# A helical minibinder on the loops of C1q and TNF related 5

The binder covered a surface made almost entirely of loops, mixing charged side chains with proline, valine and tyrosine. The target was C1q and TNF related 5 from Vespertilionidae, possibly a single domain of it, and the binder had 64 residues.

Target sequence: RVALRAPRTLPFPSGLPGPRGEPGPRGEAGPAGAAGPAGECAVPPRSAFSAKRTESREPPPPDAPLPFERVLLNEQGHYDAASGKFTCRVPGVYYFAVHATVYRASLHFDLVKNGESVASFFQFFGGWPKPASLSGGAMVRLEPEDQVWVQVGVGDYVGIYASVKTDSTFSGFLVYSDWHGSPVFA

Starting binder: GLEEFKKAKRAEYDKGMAEDREELRKAKADGDEEDVEEVEFQMAWNENLYKLILAHRRAEAAAQ

In silico complex, binder last:
Amino acid sequence: RVALRAPRTLPFPSGLPGPRGEPGPRGEAGPAGAAGPAGECAVPPRSAFSAKRTESREPPPPDAPLPFERVLLNEQGHYDAASGKFTCRVPGVYYFAVHATVYRASLHFDLVKNGESVASFFQFFGGWPKPASLSGGAMVRLEPEDQVWVQVGVGDYVGIYASVKTDSTFSGFLVYSDWHGSPVFA
Amino acid sequence: GLEEFKKAKRAEYDKGMAEDREELRKAKADGDEEDVEEVEFQMAWNENLYKLILAHRRAEAAAQ
Repeated sequence: RVALRAPRTLPFPSGLPGPRGEPGPRGEAGPAGAAGPAGECAVPPRSAFSAKRTESREPPPPDAPLPFERVLLNEQGHYDAASGKFTCRVPGVYYFAVHATVYRASLHFDLVKNGESVASFFQFFGGWPKPASLSGGAMVRLEPEDQVWVQVGVGDYVGIYASVKTDSTFSGFLVYSDWHGSPVFA
Repeated sequence: GLEEFKKAKRAEYDKGMAEDREELRKAKADGDEEDVEEVEFQMAWNENLYKLILAHRRAEAAAQ
């Protein structure tokens, strides 16, 4: 723990064993237990998903999580297409993005964490005949079992649209993990 | 009030539907089946949105 207070990059001099020769000093004479055996070299945790709305002939209801039912990517299974909710399994910092098509009504949506809005986005839709776009996103720190979803605002701001030619998408991914931390949410 | 709101929303609906009908005519004349399908989605959306907005406003008025 103390080594962390004297942070310094141990420079590895050029000219040590050739580029393909023996690796640097790593792993050879570590102190007792050279630390946690596997964790340091394990594959970094992964969590990512992307999904889109199915084609809709009507606006969604505004008082519930909005499902993006067509999964584009969900390899870890942390996104639930039926509920529209992402559930955190790996604590850390995540980025979430929504790219919405807006049509015939203005759109207000929230990115929601555990029932509380993290960020809100609004696009006015006037009287023109073609769809518009609204995109929004935010970085969010999550603990295991935290849930994130998209929710359309109350009232008439339900203009999120999807058709054969236009999509509305919801995506998220882990930027870096917090495998040491207590809750660090702000 | 409510009657002014309903009149404005009807005008928006009628305008949108007229635009959609013209687009549909052009898409059919061009033989563009994908565009025909897209315009049919737009028309269904326009109608369902109109109904939803009116229903919402009526529910608000009744809850006062």

All structures and changes in binding came from computer prediction, and none was measured experimentally. Each step substituted binder residues in the running best and was compared with it.

## Contacts along both helices

Step 1 put tryptophan in place of Asp20 and histidine in place of Ile53, for a large predicted loss. Asp20, on the first helix, had formed a salt bridge with target Arg104, and Ile53, on the second, had rested against target Asp156. Tryptophan cannot supply that charge pairing, but with no reliable pose the cause remained uncertain.

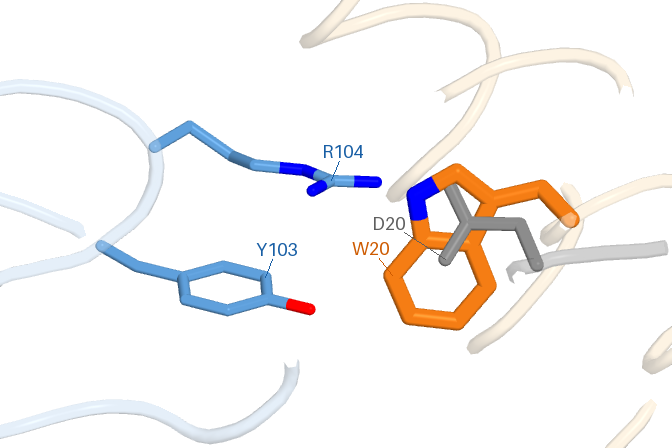
Tryptophan in place of Asp20 near target Tyr103 and Arg104, with the old side chain gray, the new one orange and target residues blue. Throughout, dashed lines are the polar contacts of just the one model drawn; the description keeps to bonds found in a majority of the models.

Tyrosine in place of Leu52, in step 2, was predicted to improve binding. Late in the second helix, leucine had only grazed target Val158, whereas the ring lay against target Pro59, Pro62 and Val158. Aromatic rings pack well on proline, a likely source of the gain. This design became the running best.

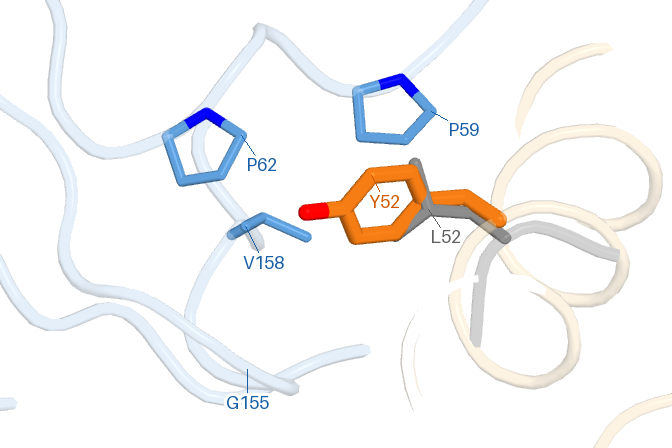
Tyrosine in place of Leu52, with target Pro59, Pro62, Gly155 and Val158.

With histidine in place of Gln42 and leucine in place of Tyr52, step 3 had much lower predicted affinity. Gln42 had packed against target Tyr103, and the variant could not be placed with confidence. Since Leu52 had allowed a pose originally, histidine probably contributed.

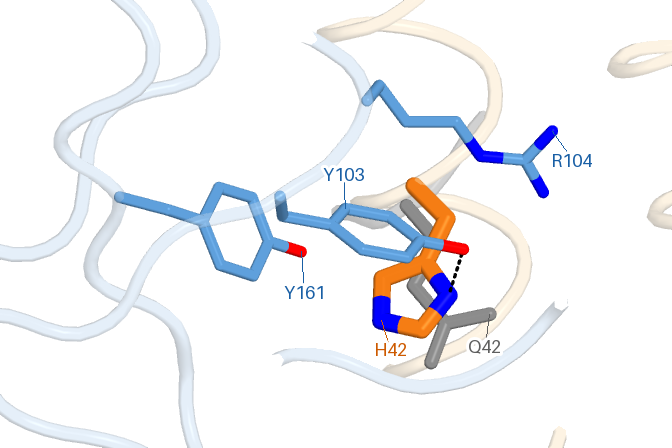
Histidine in place of Gln42, with target Tyr103, Arg104 and Tyr161.

Step 4, with tyrosine in place of Phe5 and valine in place of Phe41, brought a large predicted gain. On the first helix, Tyr5 kept its packing against target Asp156 and added a hydrogen bond to it. On the second, the smaller Val41 still touched target Glu55 but exchanged Arg57 and Val164 for Tyr161 and Ser163, perhaps seating the helix better. Their contributions were not separated, and both were carried into the new running best.

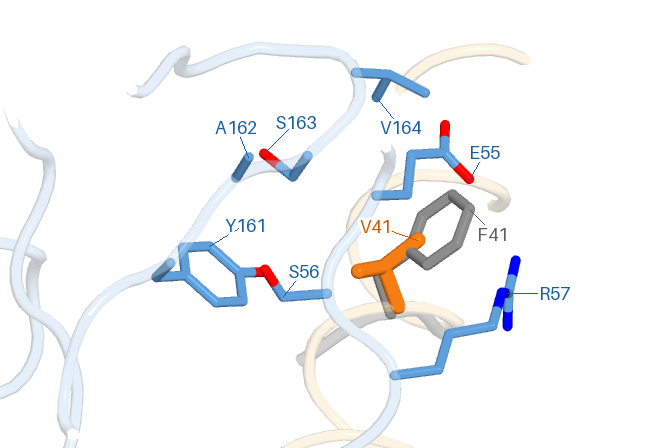
Valine in place of Phe41, with target residues including Glu55, Arg57, Tyr161 and Ser163.

## The face of the second helix

In step 5, isoleucine in place of both Glu38 and Leu49 was predicted to impair binding. Glu38 had hydrogen-bonded to target Tyr161, Ser163 and the backbone of Val164 and Lys165, but isoleucine merely packed on Val164. Ile49 lost leucine's contact with target Arg104. Either change could have been responsible.

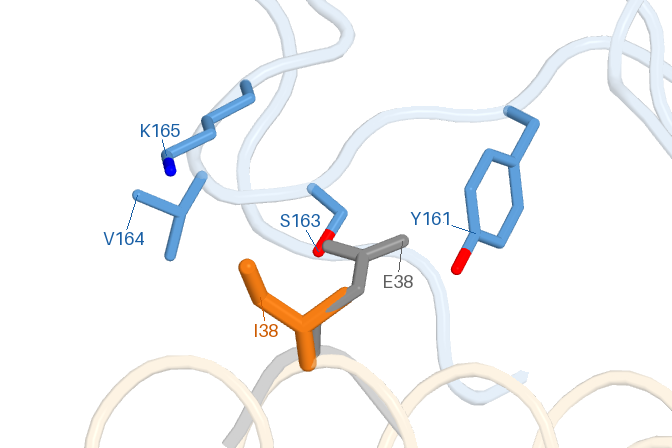
Isoleucine in place of Glu38, with target Tyr161, Ser163, Val164 and Lys165.

Glutamine in place of Trp45 gave a predicted loss in step 6. The indole had sat centrally among target Ser56, Glu58, Pro59, Tyr103, Arg104, Gly159 and Tyr161, hydrogen-bonding to the Tyr103 backbone. Glutamine kept that bond and added one to the target's Ile160 backbone, but packed only on Tyr103, Arg104 and Tyr161. Polar bonding apparently could not replace the ring's breadth.

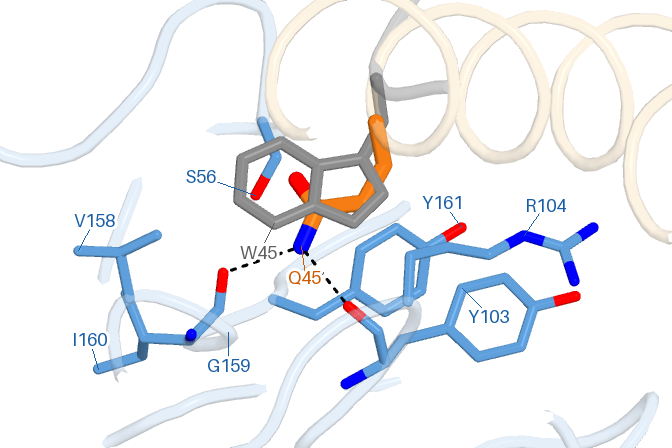
Glutamine in place of Trp45, with target residues including Tyr103, Arg104, Ile160 and Tyr161.

Step 7 combined glutamine in place of Asn48 with tyrosine in place of Ile53, and predicted affinity was lower. The longer amide lost asparagine's hydrogen bond to the backbone of target Arg57. Tyr53 pressed on target Asp156, which isoleucine by now only brushed. Binder Trp45 and Leu49 also lost some packing, suggesting a shifted helix.

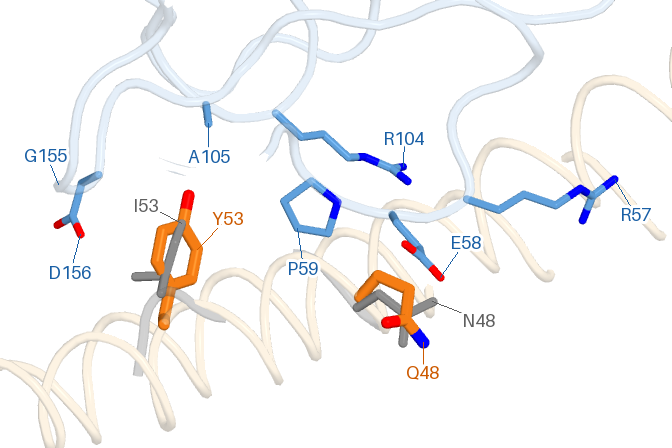
Glutamine in place of Asn48 and tyrosine in place of Ile53, with target residues including Arg57, Glu58 and Asp156.

Threonine in place of Glu34 and valine in place of Glu37, in step 8, left predicted binding essentially unchanged. Early in the second helix, the glutamates had touched target Lys165 and Val164 respectively, which the shorter replacements scarcely reached. Removing the like-charge approach of Glu37 to target Glu55 brought no net benefit, and neither substitution was kept.

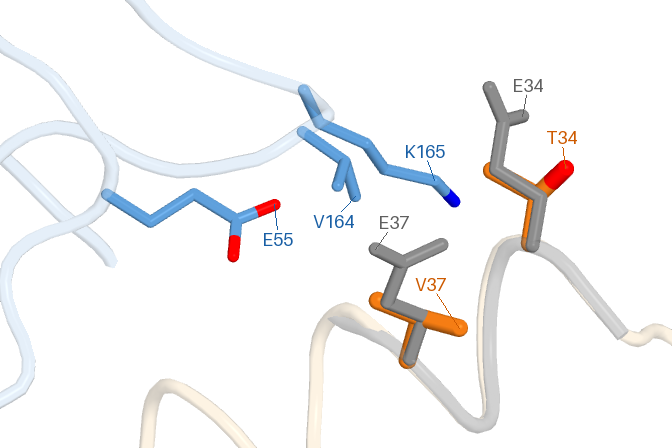
Threonine in place of Glu34 and valine in place of Glu37, with target Glu55, Val164 and Lys165.

Step 9 placed glycine in place of Tyr52, and the predicted loss was large. Tyrosine had covered target Pro59, Gly155 and Val158 and hydrogen-bonded to the Gly155 backbone, whereas glycine made no lasting contact. The missing ring was the likely cause, possibly compounded by glycine's tendency to weaken helices.

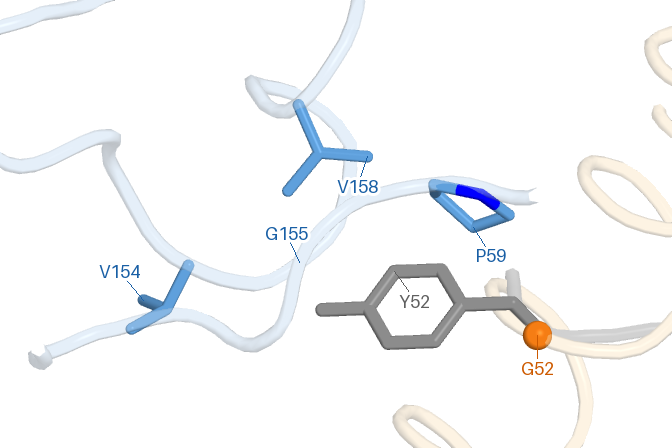
Glycine in place of Tyr52, with target Pro59, Val154, Gly155 and Val158.

For glutamine in place of Leu49, step 10, predicted affinity was lower. Leucine had fitted against target Pro59, Arg104 and Ala105, while glutamine reached only Arg104. A polar amide probably suited the nonpolar proline and alanine poorly.

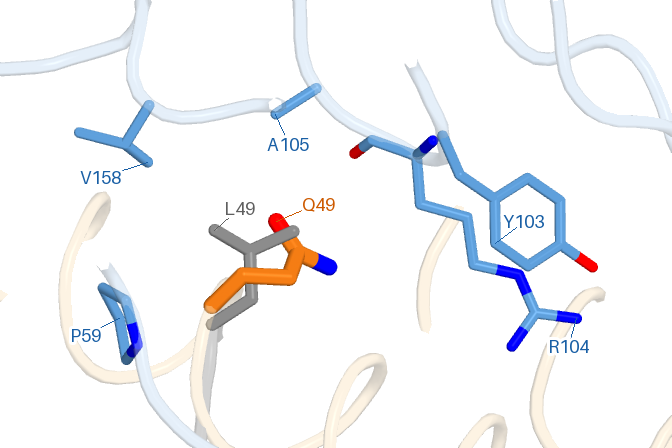
Glutamine in place of Leu49, with target residues including Pro59, Arg104 and Ala105.

## The rim and centre of the interface

Glycine in place of Asp35 made no appreciable difference to predicted binding in step 11 and was not adopted. It removed a salt bridge with target Lys165 near the start of the second helix. Such peripheral charge pairs often contribute little, because water competes for both partners.

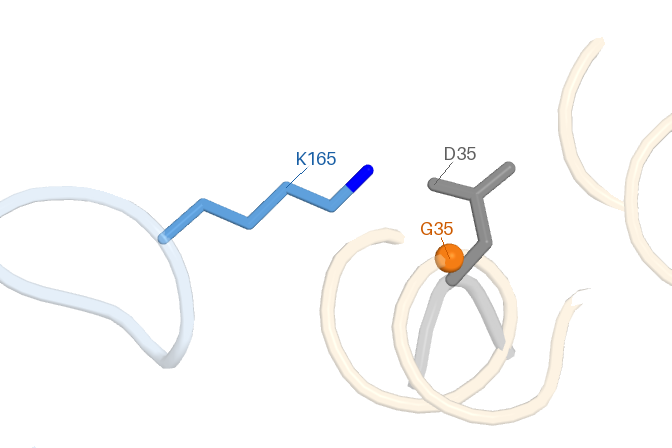
Glycine in place of Asp35, with target Lys165.

In step 12, tyrosine in place of Trp45 was predicted to impair binding. It hydrogen-bonded to the backbone of target Tyr103 and Ile160 but gave up packing on Glu58, Pro59 and Gly159. As with glutamine, the smaller side chain seemed unable to span the site.

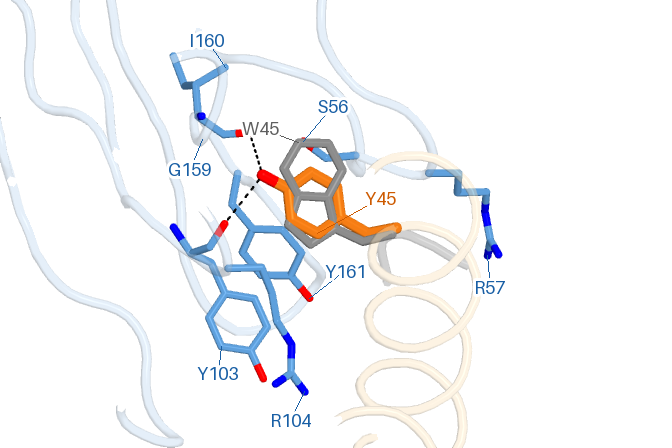
Tyrosine in place of Trp45, with target residues including Ser56, Tyr103, Arg104 and Tyr161.

Aspartate in place of Glu37 with arginine in place of Tyr52 produced a large predicted loss in step 13. Asp37 lost steady contact with the target. Arg52 bonded to the backbone of target Pro59 and Pro60 but abandoned Gly155 and Val158. Given steps 8 and 9, losing the tyrosine was the likelier cause.

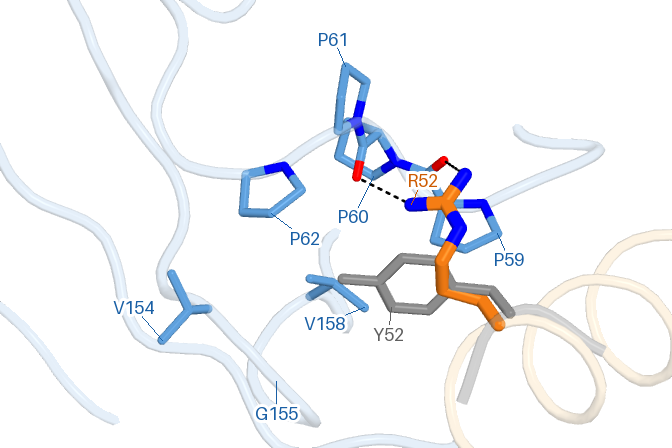
Arginine in place of Tyr52, with target residues including Pro59, Pro60, Gly155 and Val158.

Step 14 put phenylalanine in place of Trp45 and threonine in place of Asn46, and predicted affinity fell sharply. Phenylalanine kept most of the packing but missed target Pro59 and, lacking a side-chain donor, lost the bond to the Tyr103 backbone. Thr46 hydrogen-bonded to target Arg104, which asparagine had simply touched. Binder Tyr52 also left target Gly155, and no single cause was isolated.

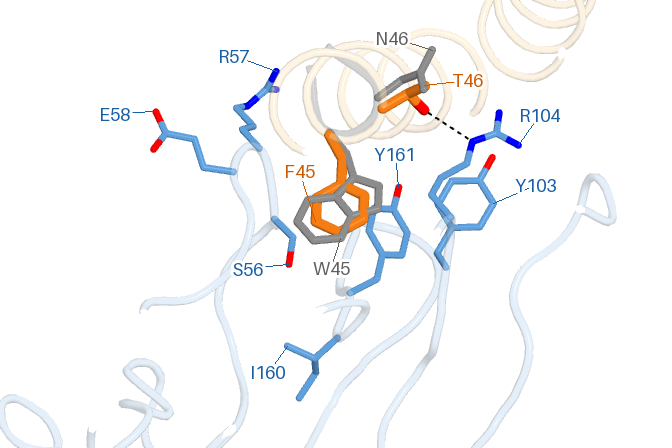
Phenylalanine in place of Trp45 and threonine in place of Asn46, with target residues including Glu58, Tyr103 and Arg104.

Histidine in place of Asp35 and glycine in place of Ala44, in step 15, gave a predicted loss. His35 traded the salt bridge with target Lys165 for a hydrogen bond and packing, while Gly44 largely lost alanine's contact with target Arg57. Because that bridge had appeared dispensable, the mid-helix glycine was the stronger suspect.

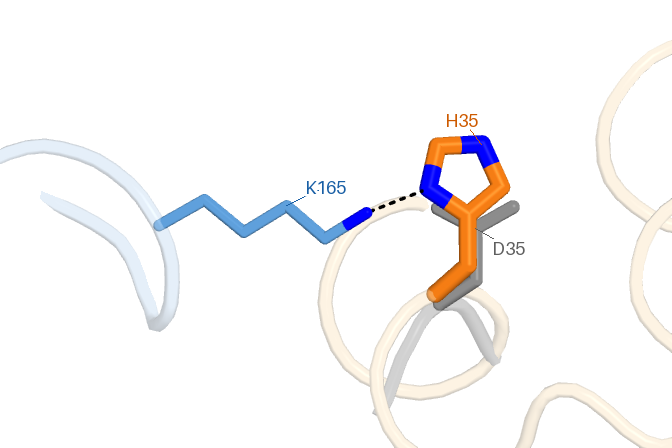
Histidine in place of Asp35, with target Lys165.

Step 16, with glutamate in place of Asp35 and tyrosine in place of Ile53, was predicted to impair binding. Glu35 preserved the bridge to target Lys165. Tyr53 again met target Asp156, while binder Tyr52 lost its packing on target Gly155, possibly through crowding.

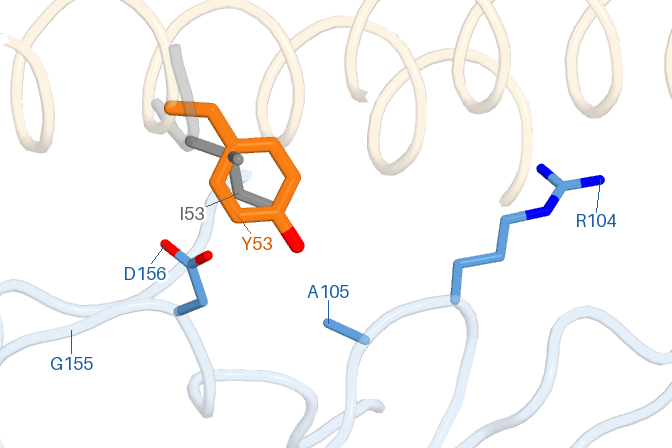
Tyrosine in place of Ile53, with target Arg104, Ala105, Gly155 and Asp156.

With glutamine in place of Val41 and tyrosine in place of Ala44, predicted affinity was lower in step 17. Gln41 gained hydrogen bonds to the backbone of target Ser56 and Ala162 but left Tyr161. Tyr44, like alanine, packed only on target Arg57. The added bulk may have displaced the helix, as binder Leu49 lost target Pro59.

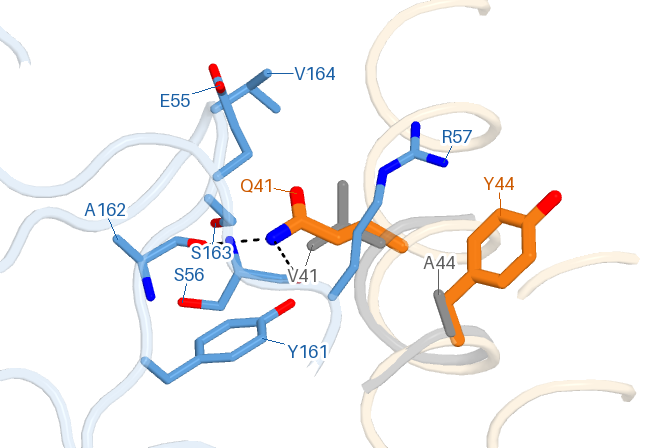
Glutamine in place of Val41 and tyrosine in place of Ala44, with target residues including Ser56, Arg57, Tyr161 and Ala162.

Step 18 tested glutamate in place of Asp35 alone, and predicted binding stayed about level. The salt bridge with target Lys165 persisted, and the substitution was not kept. This result pointed to Tyr53 as the cause of the loss in step 16.

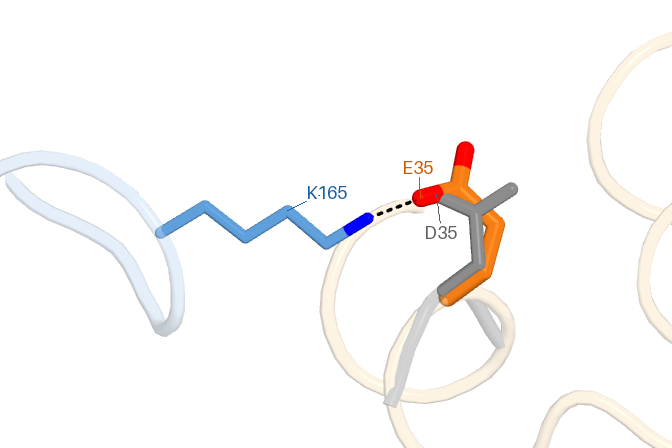
Glutamate in place of Asp35, with target Lys165.

## The whole interface

The best design overall came from step 4 and carried Tyr5, Val41 and Tyr52. Its interface was modelled with confidence, and its predicted affinity was much higher than at the start.

Final binder: GLEEYKKAKRAEYDKGMAEDREELRKAKADGDEEDVEEVEVQMAWNENLYKYILAHRRAEAAAQ

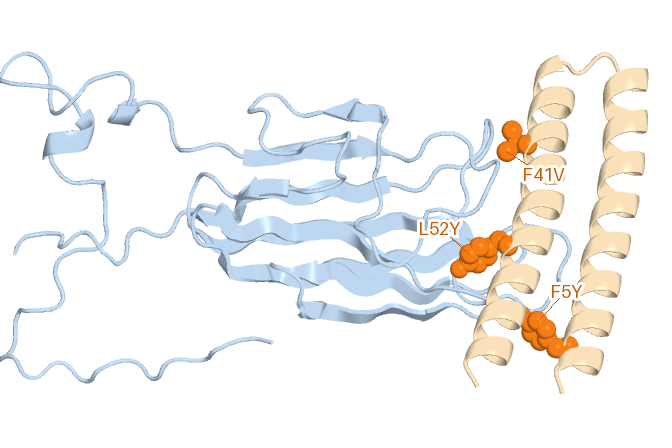
The final complex, with the target pale blue, the binder pale orange and side chains differing from the start as orange spheres.

The predictions favored a broad ring with a hydrogen-bond donor at binder position 45, tryptophan, beside target Tyr103 and Pro59. They also favored leucine at 49 against target Pro59 and Ala105, and tyrosine at 52 across target Pro59, Gly155 and Val158. Evidence from paired substitutions, which was less direct, supported compact side chains at Val41 and Ala44, and polar partners for the target: Tyr5 for Asp156, Asp20 for Arg104, Glu38 for Tyr161 and Ser163, and Asn48 for the Arg57 backbone. It also supported keeping Gln42 against target Tyr103.

Binder positions 34, 35 and 37 at the rim appeared tolerant. The predictions disfavored smaller residues at 45, glutamine at 49, loss of the ring at 52 and tyrosine at 53, and extra hydrogen bonds did not make up for lost packing at the centre.